How does a binder grip a helical surface where greasy side chains sit among amides and charges of both signs? It has to cover the nonpolar parts while leaving the polar groups either a partner or access to water. That is the problem posed by this site on a late competence development ComFB family protein from Bacillaceae.

The target's sequence is: MKVFNAMEPLVAEAINDNWSEFNLPCKCEQCKNDVFALTLNNIQPRYVSKDSGMAYVRAQYFNKQMMANIYVKIAEAVNIVAKNPQCANFQRN

The binder is a 120-residue nanobody, which starts as: QVQLQESGGGSVQAGGSLRLSCVASGSSFLIIFADWYRQAPGKQRELVAGINMFGRTTYGDFVKGRFTISRDNAKNTVYLQMDSLKPEDTAVYYCAADPYTKGEGLNKYWGHGTQVTVSS

Backbone model:
Amino acid sequence: MKVFNAMEPLVAEAINDNWSEFNLPCKCEQCKNDVFALTLNNIQPRYVSKDSGMAYVRAQYFNKQMMANIYVKIAEAVNIVAKNPQCANFQRN
Amino acid sequence: QVQLQESGGGSVQAGGSLRLSCVASGSSFLIIFADWYRQAPGKQRELVAGINMFGRTTYGDFVKGRFTISRDNAKNTVYLQMDSLKPEDTAVYYCAADPYTKGEGLNKYWGHGTQVTVSS
Repeated sequence: MKVFNAMEPLVAEAINDNWSEFNLPCKCEQCKNDVFALTLNNIQPRYVSKDSGMAYVRAQYFNKQMMANIYVKIAEAVNIVAKNPQCANFQRN
Repeated sequence: QVQLQESGGGSVQAGGSLRLSCVASGSSFLIIFADWYRQAPGKQRELVAGINMFGRTTYGDFVKGRFTISRDNAKNTVYLQMDSLKPEDTAVYYCAADPYTKGEGLNKYWGHGTQVTVSS
């Protein structure tokens, strides 16, 4: 059986689109993945089984209210990573 | 509850500059989106510029690099720097913001507007 969390590509896009604006001490791929994982673990997943289900969920997030909820969770994740980076650059310093 | 107050409007000659400010006040909010709109007499209100909570900006096509939106989160203030002003920029400029409060979600608030007049 195969399902997809429709929130993964949506959150990834939101992080990528705003990445240059994030105020992080390190912007390596590990820190980006930490922001991504923390965000996904703090939102309600939207499991679907078809591309039409993926499209349906994505369309809901043209709504500013829905997208604002995602942005708040991303900002919380960025703050957590900014305060205590877990990448090699900071674990060795 | 959030209140928005615009300032910085006025009259300038073509080619001049103005800086609009929009101060948001109230208790316990986080502004997710903020925008500047304008409305000239007999025309529909149109988006001038928008900025999200991270600082990513969008601009109306007519701006053509002449205006810059920015924000100062410490002051809950959104700015519109307007350079190379033209007579067709004459309008009432409105600040709009979408504050987020935990439990209530996203709301939309409008300021009263500030007049910008550009003479040739």

Every structure and binding effect here is computed, and none is measured. Residues are numbered sequentially along each chain, not by an antibody scheme.

The nanobody's three binding loops share the site. CDR1 lies against the target's K64, A68 and Y71, CDR2 reaches from its D17 and N18 across to I74 and A75, and CDR3 meets its helical residues from K64 to V72. Each step changes the best binder so far, called the reference, which at first is the starting design.

Does G55A+Y100V+G105L make this nanobody a better binder? No, it is predicted to be a far worse one. In the reference, Y100 in CDR3 hydrogen-bonds to the target's N69 and rests on its V72, while the two glycines only graze the target's E21 and Q65. The variant cannot be placed reliably on the target. Glycine allows backbone shapes that other residues resist, so loop strain is possible, but no single change can be blamed.

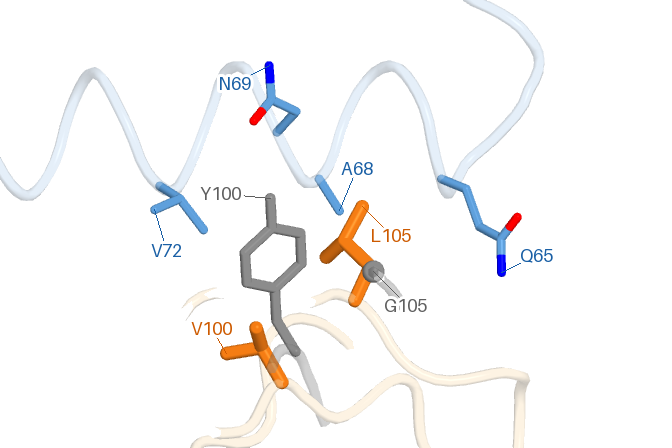
Y100V and G105L are shown near target Q65, A68, N69 and V72, with old side chains gray, new ones orange and target residues blue. Each close-up shows one of several predicted models, with close polar atoms joined by dashes; some don't hold up in repeat predictions, and the text doesn't count them.

Could I32F weaken the interaction with the target? Yes, it is expected to weaken it greatly. I32 in CDR1 sits against the target's A68 and Y71, and with phenylalanine no dependable complex emerges. Both side chains are hydrophobic, so the likely trouble is the ring's size and shape.

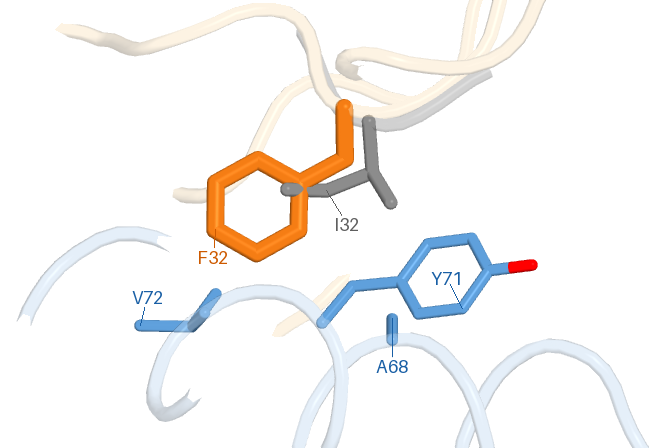
I32F is laid onto the earlier pose, beside target A68, Y71 and V72.

Which word fits the predicted binding of the L106G variant, stronger or weaker? Stronger. L106 in CDR3 leans on the target's K64, Q65 and A68 and makes a backbone hydrogen bond to Q65, whereas glycine merely brushes Q65. Elsewhere, binder I32 gains contact with target V72, binder F33 reaches target M67, and binder D98 hydrogen-bonds to target Q65, although the binder's R56 and D98 lose their salt bridges. Removing the leucine may let CDR1 settle more closely. L106G joins the reference.

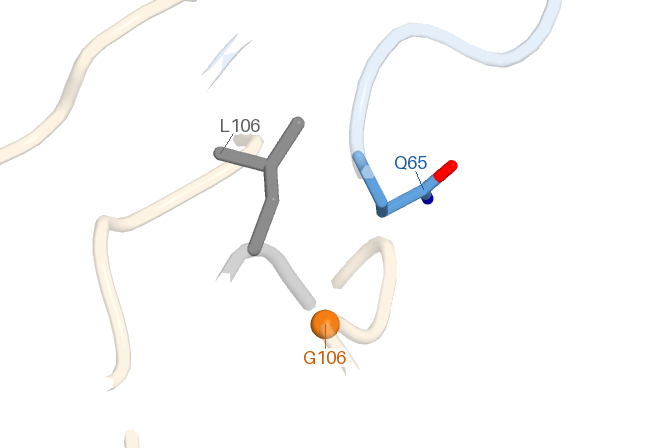
L106G is shown near target Q65, with the old binder laid onto the new pose.

Does R56K render the binder less effective? No, it is modelled as more effective, and the change is kept. At this CDR2 position, both arginine and lysine lie against the target's D17 and hydrogen-bond to its backbone. Both are also positive, so neither contacts nor charge explain the gain.

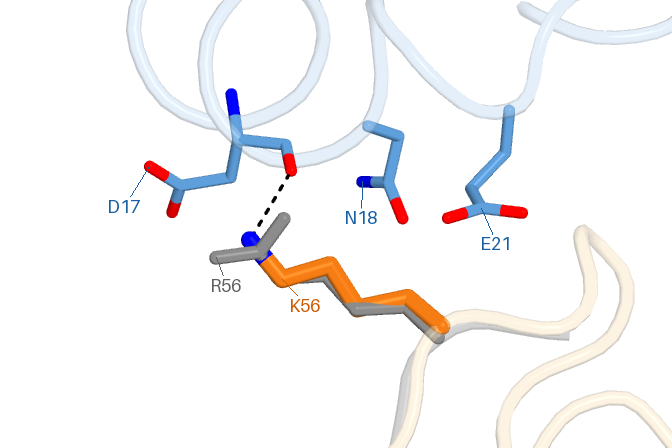
R56K is shown with target D17, N18 and E21.

Would you call G106L a gain or a loss for binding? Seemingly a large loss, by prediction. The leucine recovers its old contacts with the target's K64, Q65 and A68, and binder D98 regains its salt bridge to that lysine. However, binder F33 loses hold of the target's M67 and A68. This suggests that a side chain can make good contacts of its own at a greater cost to another loop. G106 stays.

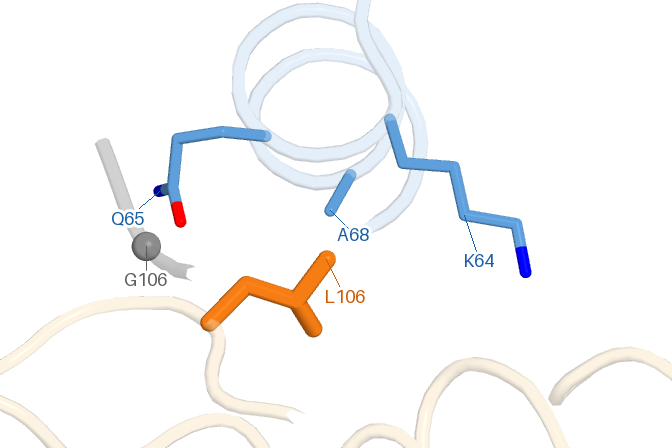
G106L is shown against target K64, Q65 and A68.

Is the S28N variant a poorer binder than the reference? No, it computes as roughly equivalent. Neither serine nor asparagine at this CDR1 position keeps any lasting contact with the target, which probably leaves the swap little to affect. The reference retains S28.

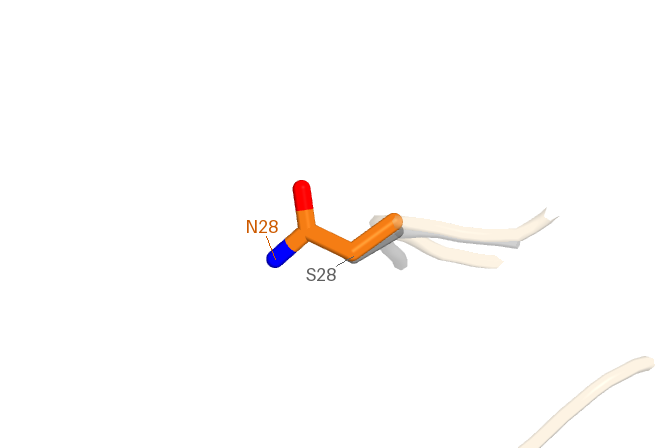
S28N is shown with no target residue close enough to draw.

Does D98S make for a better binder? No, the prediction is a much worse one. D98 in CDR3 lies against the target's K64 and hydrogen-bonds to its Q65. Serine keeps the hydrogen bond but loses the lysine contact. A negative charge beside that positive side chain may matter even without a formal salt bridge.

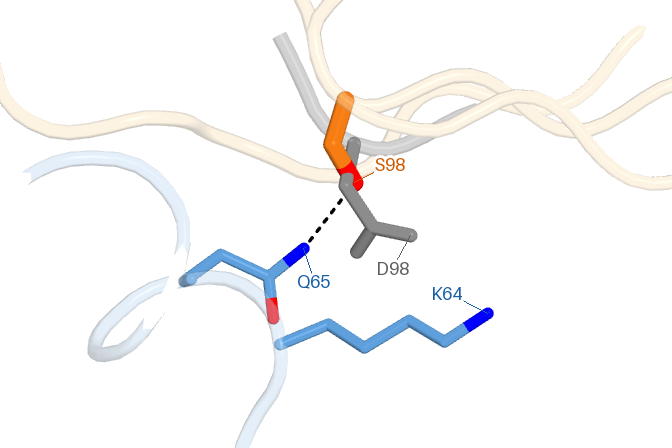
D98S is shown with target K64 and Q65.

Could M53I+P99V+G105N weaken the interaction? Unlikely; it is predicted to strengthen it, and all three changes enter the reference. In CDR2, M53 touches the target's Y71 and A75, while isoleucine keeps only Y71. In CDR3, position 99 has no steady target contact before or after, and position 105 gives up a faint touch on the target's N69. Binder D98 again forms a salt bridge with target K64. Altered loop shape might be responsible, but the credit cannot be divided among the three.

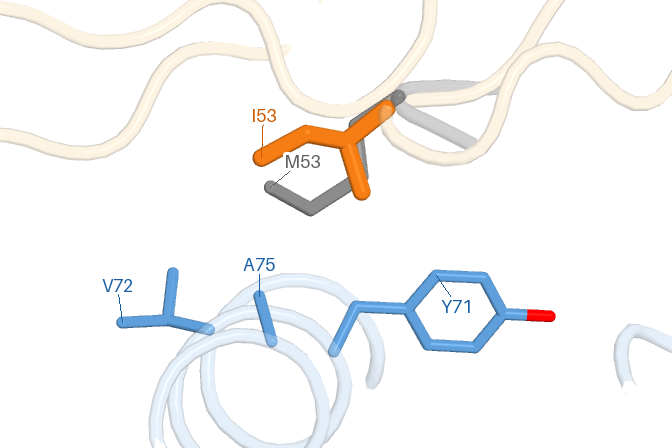
M53I is shown beside target Y71, V72 and A75.

Is stronger or weaker the word for the F33I+F54Q+Y100R variant's binding? Far weaker, as modelled. In the reference, F33 in CDR1 covers the target's K64, M67, A68 and Y71, and F54 in CDR2 nestles among its N18, F22, Y71, I74 and A75. Binder Y100 rests on target V72. The variant finds no convincing placement. Losing three aromatic rings plausibly strips away too much nonpolar packing, though this step cannot say which loss counts.

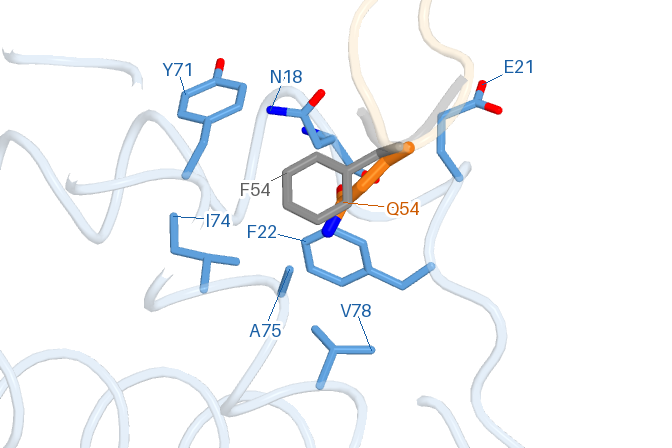
F54Q is laid onto the earlier pose, among target N18, F22, Y71, I74 and A75.

Does N52Q make the nanobody less effective at binding? Yes, it is expected to be far less effective. N52 in CDR2 hydrogen-bonds to the target's N18 and touches its Y71, and glutamine does the same, so the contacts leave the loss unexplained. Perhaps the extra methylene makes that amide geometry harder to hold.

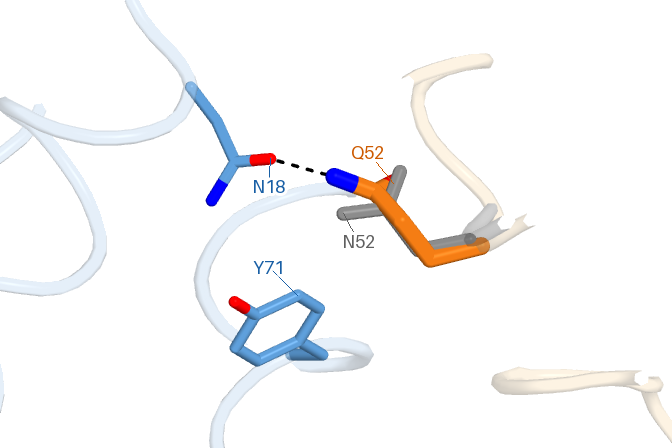
N52Q is shown with target N18 and Y71.

In your view, is Y100R a gain or a loss for binding? Seemingly neither; the prediction is a wash. Tyrosine's packing against the target's V72 gives way to a hydrogen bond from arginine to the target's N69, and one may offset the other. Y100 stays. The result also suggests that the failure of F33I+F54Q+Y100R owes more to one or both phenylalanine changes.

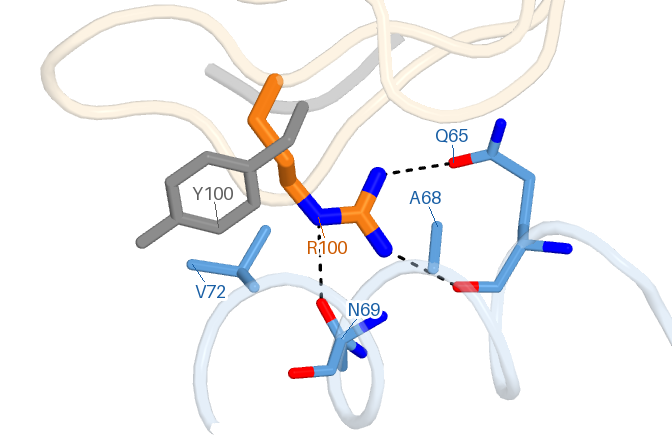
Y100R is shown near target Q65, A68, N69 and V72.

Is the F54I variant a poorer binder than the reference? Yes, it is predicted to be far poorer. Phenylalanine spans the target's N18, F22, Y71, I74 and A75, but the isoleucine variant has no trustworthy bound arrangement. Being greasy is apparently not enough, since a short, branched chain lacks the reach and flat face of a ring.

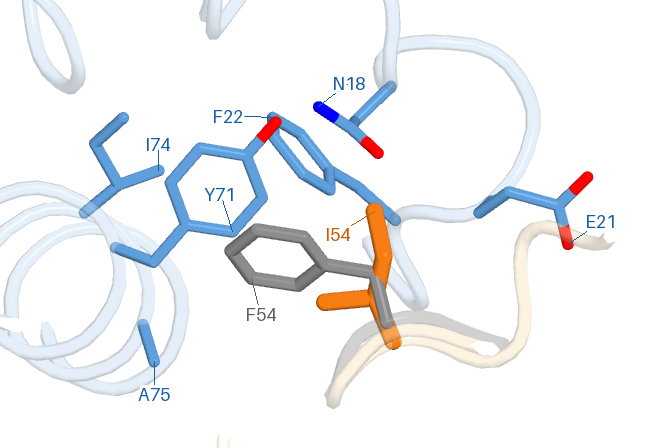
F54I is laid onto the earlier pose, among target N18, F22, Y71, I74 and A75.

Does N52M+K56R+G103P improve the binder? No, it computes as much worse. Methionine at 52 still touches the target's N18 and Y71 but drops the hydrogen bond to N18. Arginine at 56 lies along the target's D17 and N18 without lysine's bond to the D17 backbone. Position 103 in CDR3 has no steady contact either way, and binder F33 loses target M67. The two missing hydrogen bonds are a plausible cause, though proline could also distort its loop.

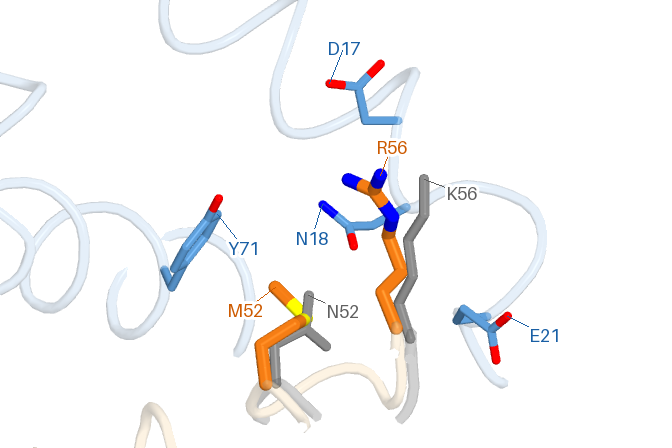
K56R and N52M are shown with target D17, N18, E21 and Y71.

Could F54D weaken the hold on the target? Yes, it is expected to weaken it severely. The ring that lies among the target's F22, Y71, I74 and A75 becomes a small carboxylate, and no reliable complex results. Burying a charge in such nonpolar surroundings would cost it its water with little in return.

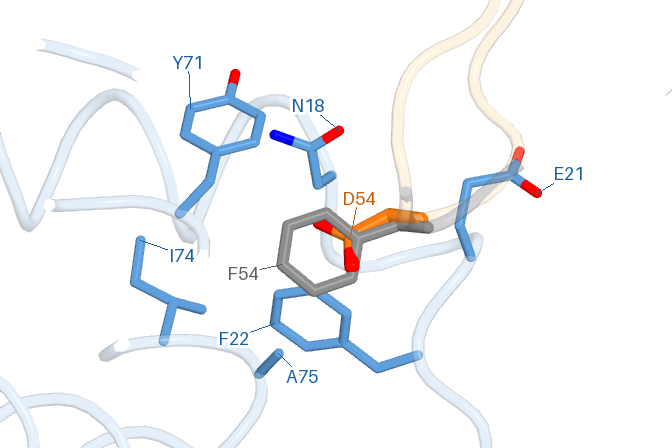
F54D is laid onto the earlier pose, near target E21, F22, Y71, I74 and A75.

Would you pick stronger or weaker for the binding of N52D+F54R+N107F? Much weaker, in the prediction. These changes replace the amide that bonds to the target's N18, the ring beside its F22 and Y71, and a CDR3 residue that skims its Q65. The variant cannot be positioned with confidence. Two new charges at a largely nonpolar patch seem a poor match, but their effects are not separated here.

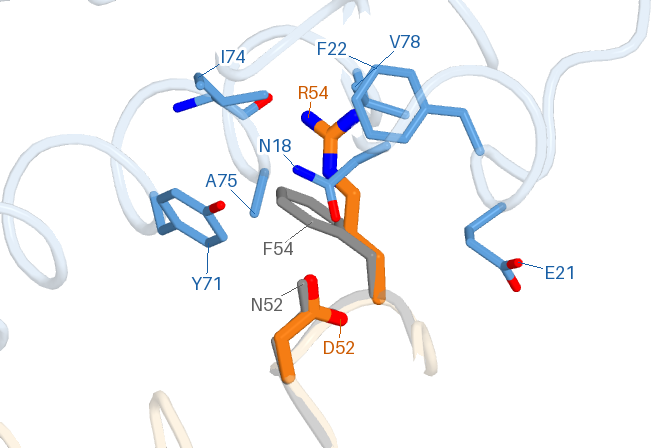
F54R and N52D are laid onto the earlier pose, near target N18, E21, F22 and Y71.

Does D98E leave the binder less effective? No, it is modelled as about equally effective. Aspartate's salt bridge to the target's K64 and hydrogen bond to its Q65 become simple packing against both. Meanwhile, binder N105 and the backbone of binder G106 gain hydrogen bonds to target N69, and binder K108 is no longer close to the like charge of target K64. Compared with D98S, this hints that keeping an acid matters more than its exact bonds. D98 stays.

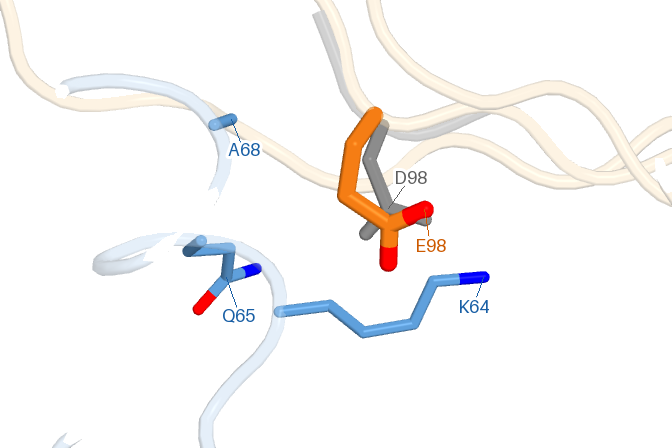
D98E is shown with target K64, Q65 and A68.

Would you judge D98G+Y100R+N107L a gain or a loss? Seemingly a heavy loss of predicted binding. Glycine at 98 gives up the bonds to the target's K64 and Q65. Arginine at 100 keeps contact with the target's V72 and pairs with its E76, but also approaches its positive K73, while position 107 still only grazes its Q65. Binder I32 and F33 both leave target Y71, and F33 trades target M67 for Q65, as binder I53 picks up target V72. The missing acid and the shifted CDR1 packing are reasonable suspects, though neither is isolated.

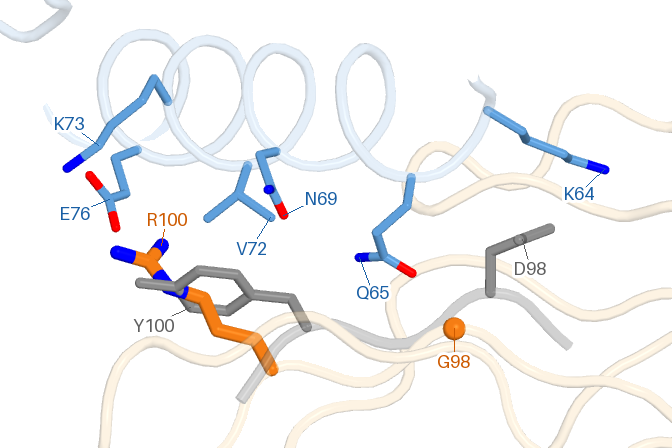
Y100R and D98G are shown with target K64, Q65, V72, K73 and E76.

Does the F54Y variant bind more poorly than the reference? Yes, it is predicted to be poorer, though by less than F54I or F54D. Tyrosine keeps all of phenylalanine's contacts, adds one with the target's E21, and hydrogen-bonds to the backbone of the target's Y71. The contacts alone do not account for a loss. Possibly the hydroxyl costs more to bury than its new bond repays.

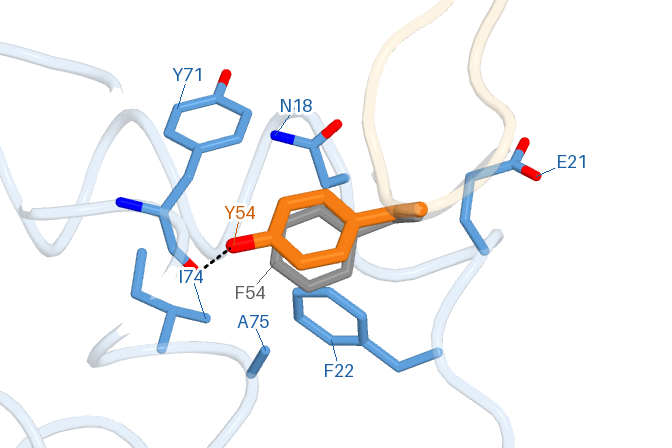
F54Y is shown among target N18, E21, F22, Y71, I74 and A75.

Does F33A+F54H+G55Y yield a better binder? No, a far worse one by computation, with no credible placement on the target. Alanine removes the ring covering the target's K64, M67, A68 and Y71. Histidine offers a smaller, more polar ring to the patch around its F22, and tyrosine adds bulk where glycine just reaches its E21. Any of these could contribute.

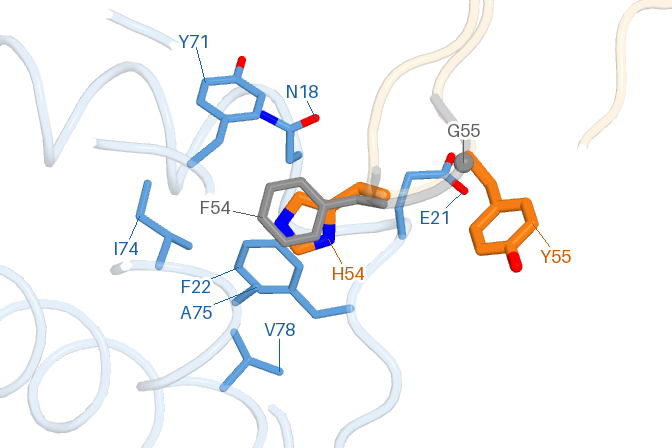
F54H and G55Y are laid onto the earlier pose, near target E21, F22, Y71 and A75.

The best design overall carries M53I+R56K+P99V+G105N+L106G. It is predicted to bind far better than the starting nanobody, and its interface is modelled with confidence.

Its sequence is: QVQLQESGGGSVQAGGSLRLSCVASGSSFLIIFADWYRQAPGKQRELVAGINIFGKTTYGDFVKGRFTISRDNAKNTVYLQMDSLKPEDTAVYYCAADVYTKGENGNKYWGHGTQVTVSS

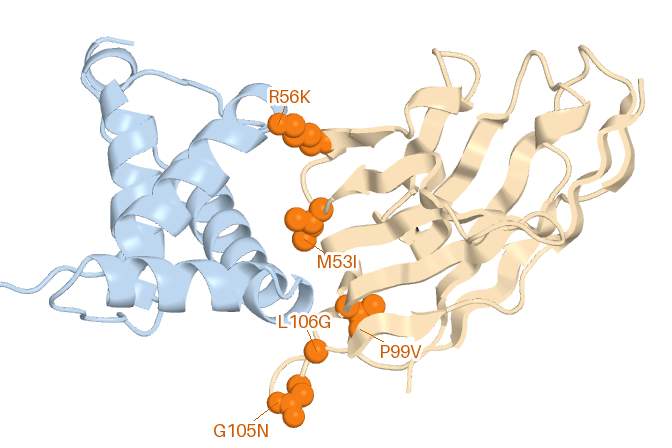
The whole final complex is shown with the target pale blue, the binder pale orange and the side chains that differ from the start as orange spheres.

What, then, does this target want from a binder? The predictions favor a closely fitted hydrophobic cluster around the target's Y71, supplied by the binder's I32, F33, I53 and F54. Phenylalanine at 54 outperforms the branched, acidic and hydroxyl-bearing replacements tried singly, and isoleucine suits position 32 much better than phenylalanine does. F33 packs broadly in the favored designs, although it is never changed alone.

Around that cluster, the predictions favor particular polar partners: asparagine at 52 for the target's N18, lysine over arginine at 56 for the backbone of its D17, and an acid at 98 beside its K64. The binder's D35 also pairs with that lysine, but goes untested. There is more freedom at binder position 100, which accepts tyrosine or arginine, and at 28, which makes no steady contact. At 106, glycine is preferred to leucine, apparently because it lets CDR1 pack more fully.

The predictions argue against replacing the ring at 54, enlarging 32 or 106, lengthening the amide at 52, or removing the charge at 98. They also caution against judging a change by its new contacts alone, since both F54Y and G106L add contacts of their own and lower the predicted binding.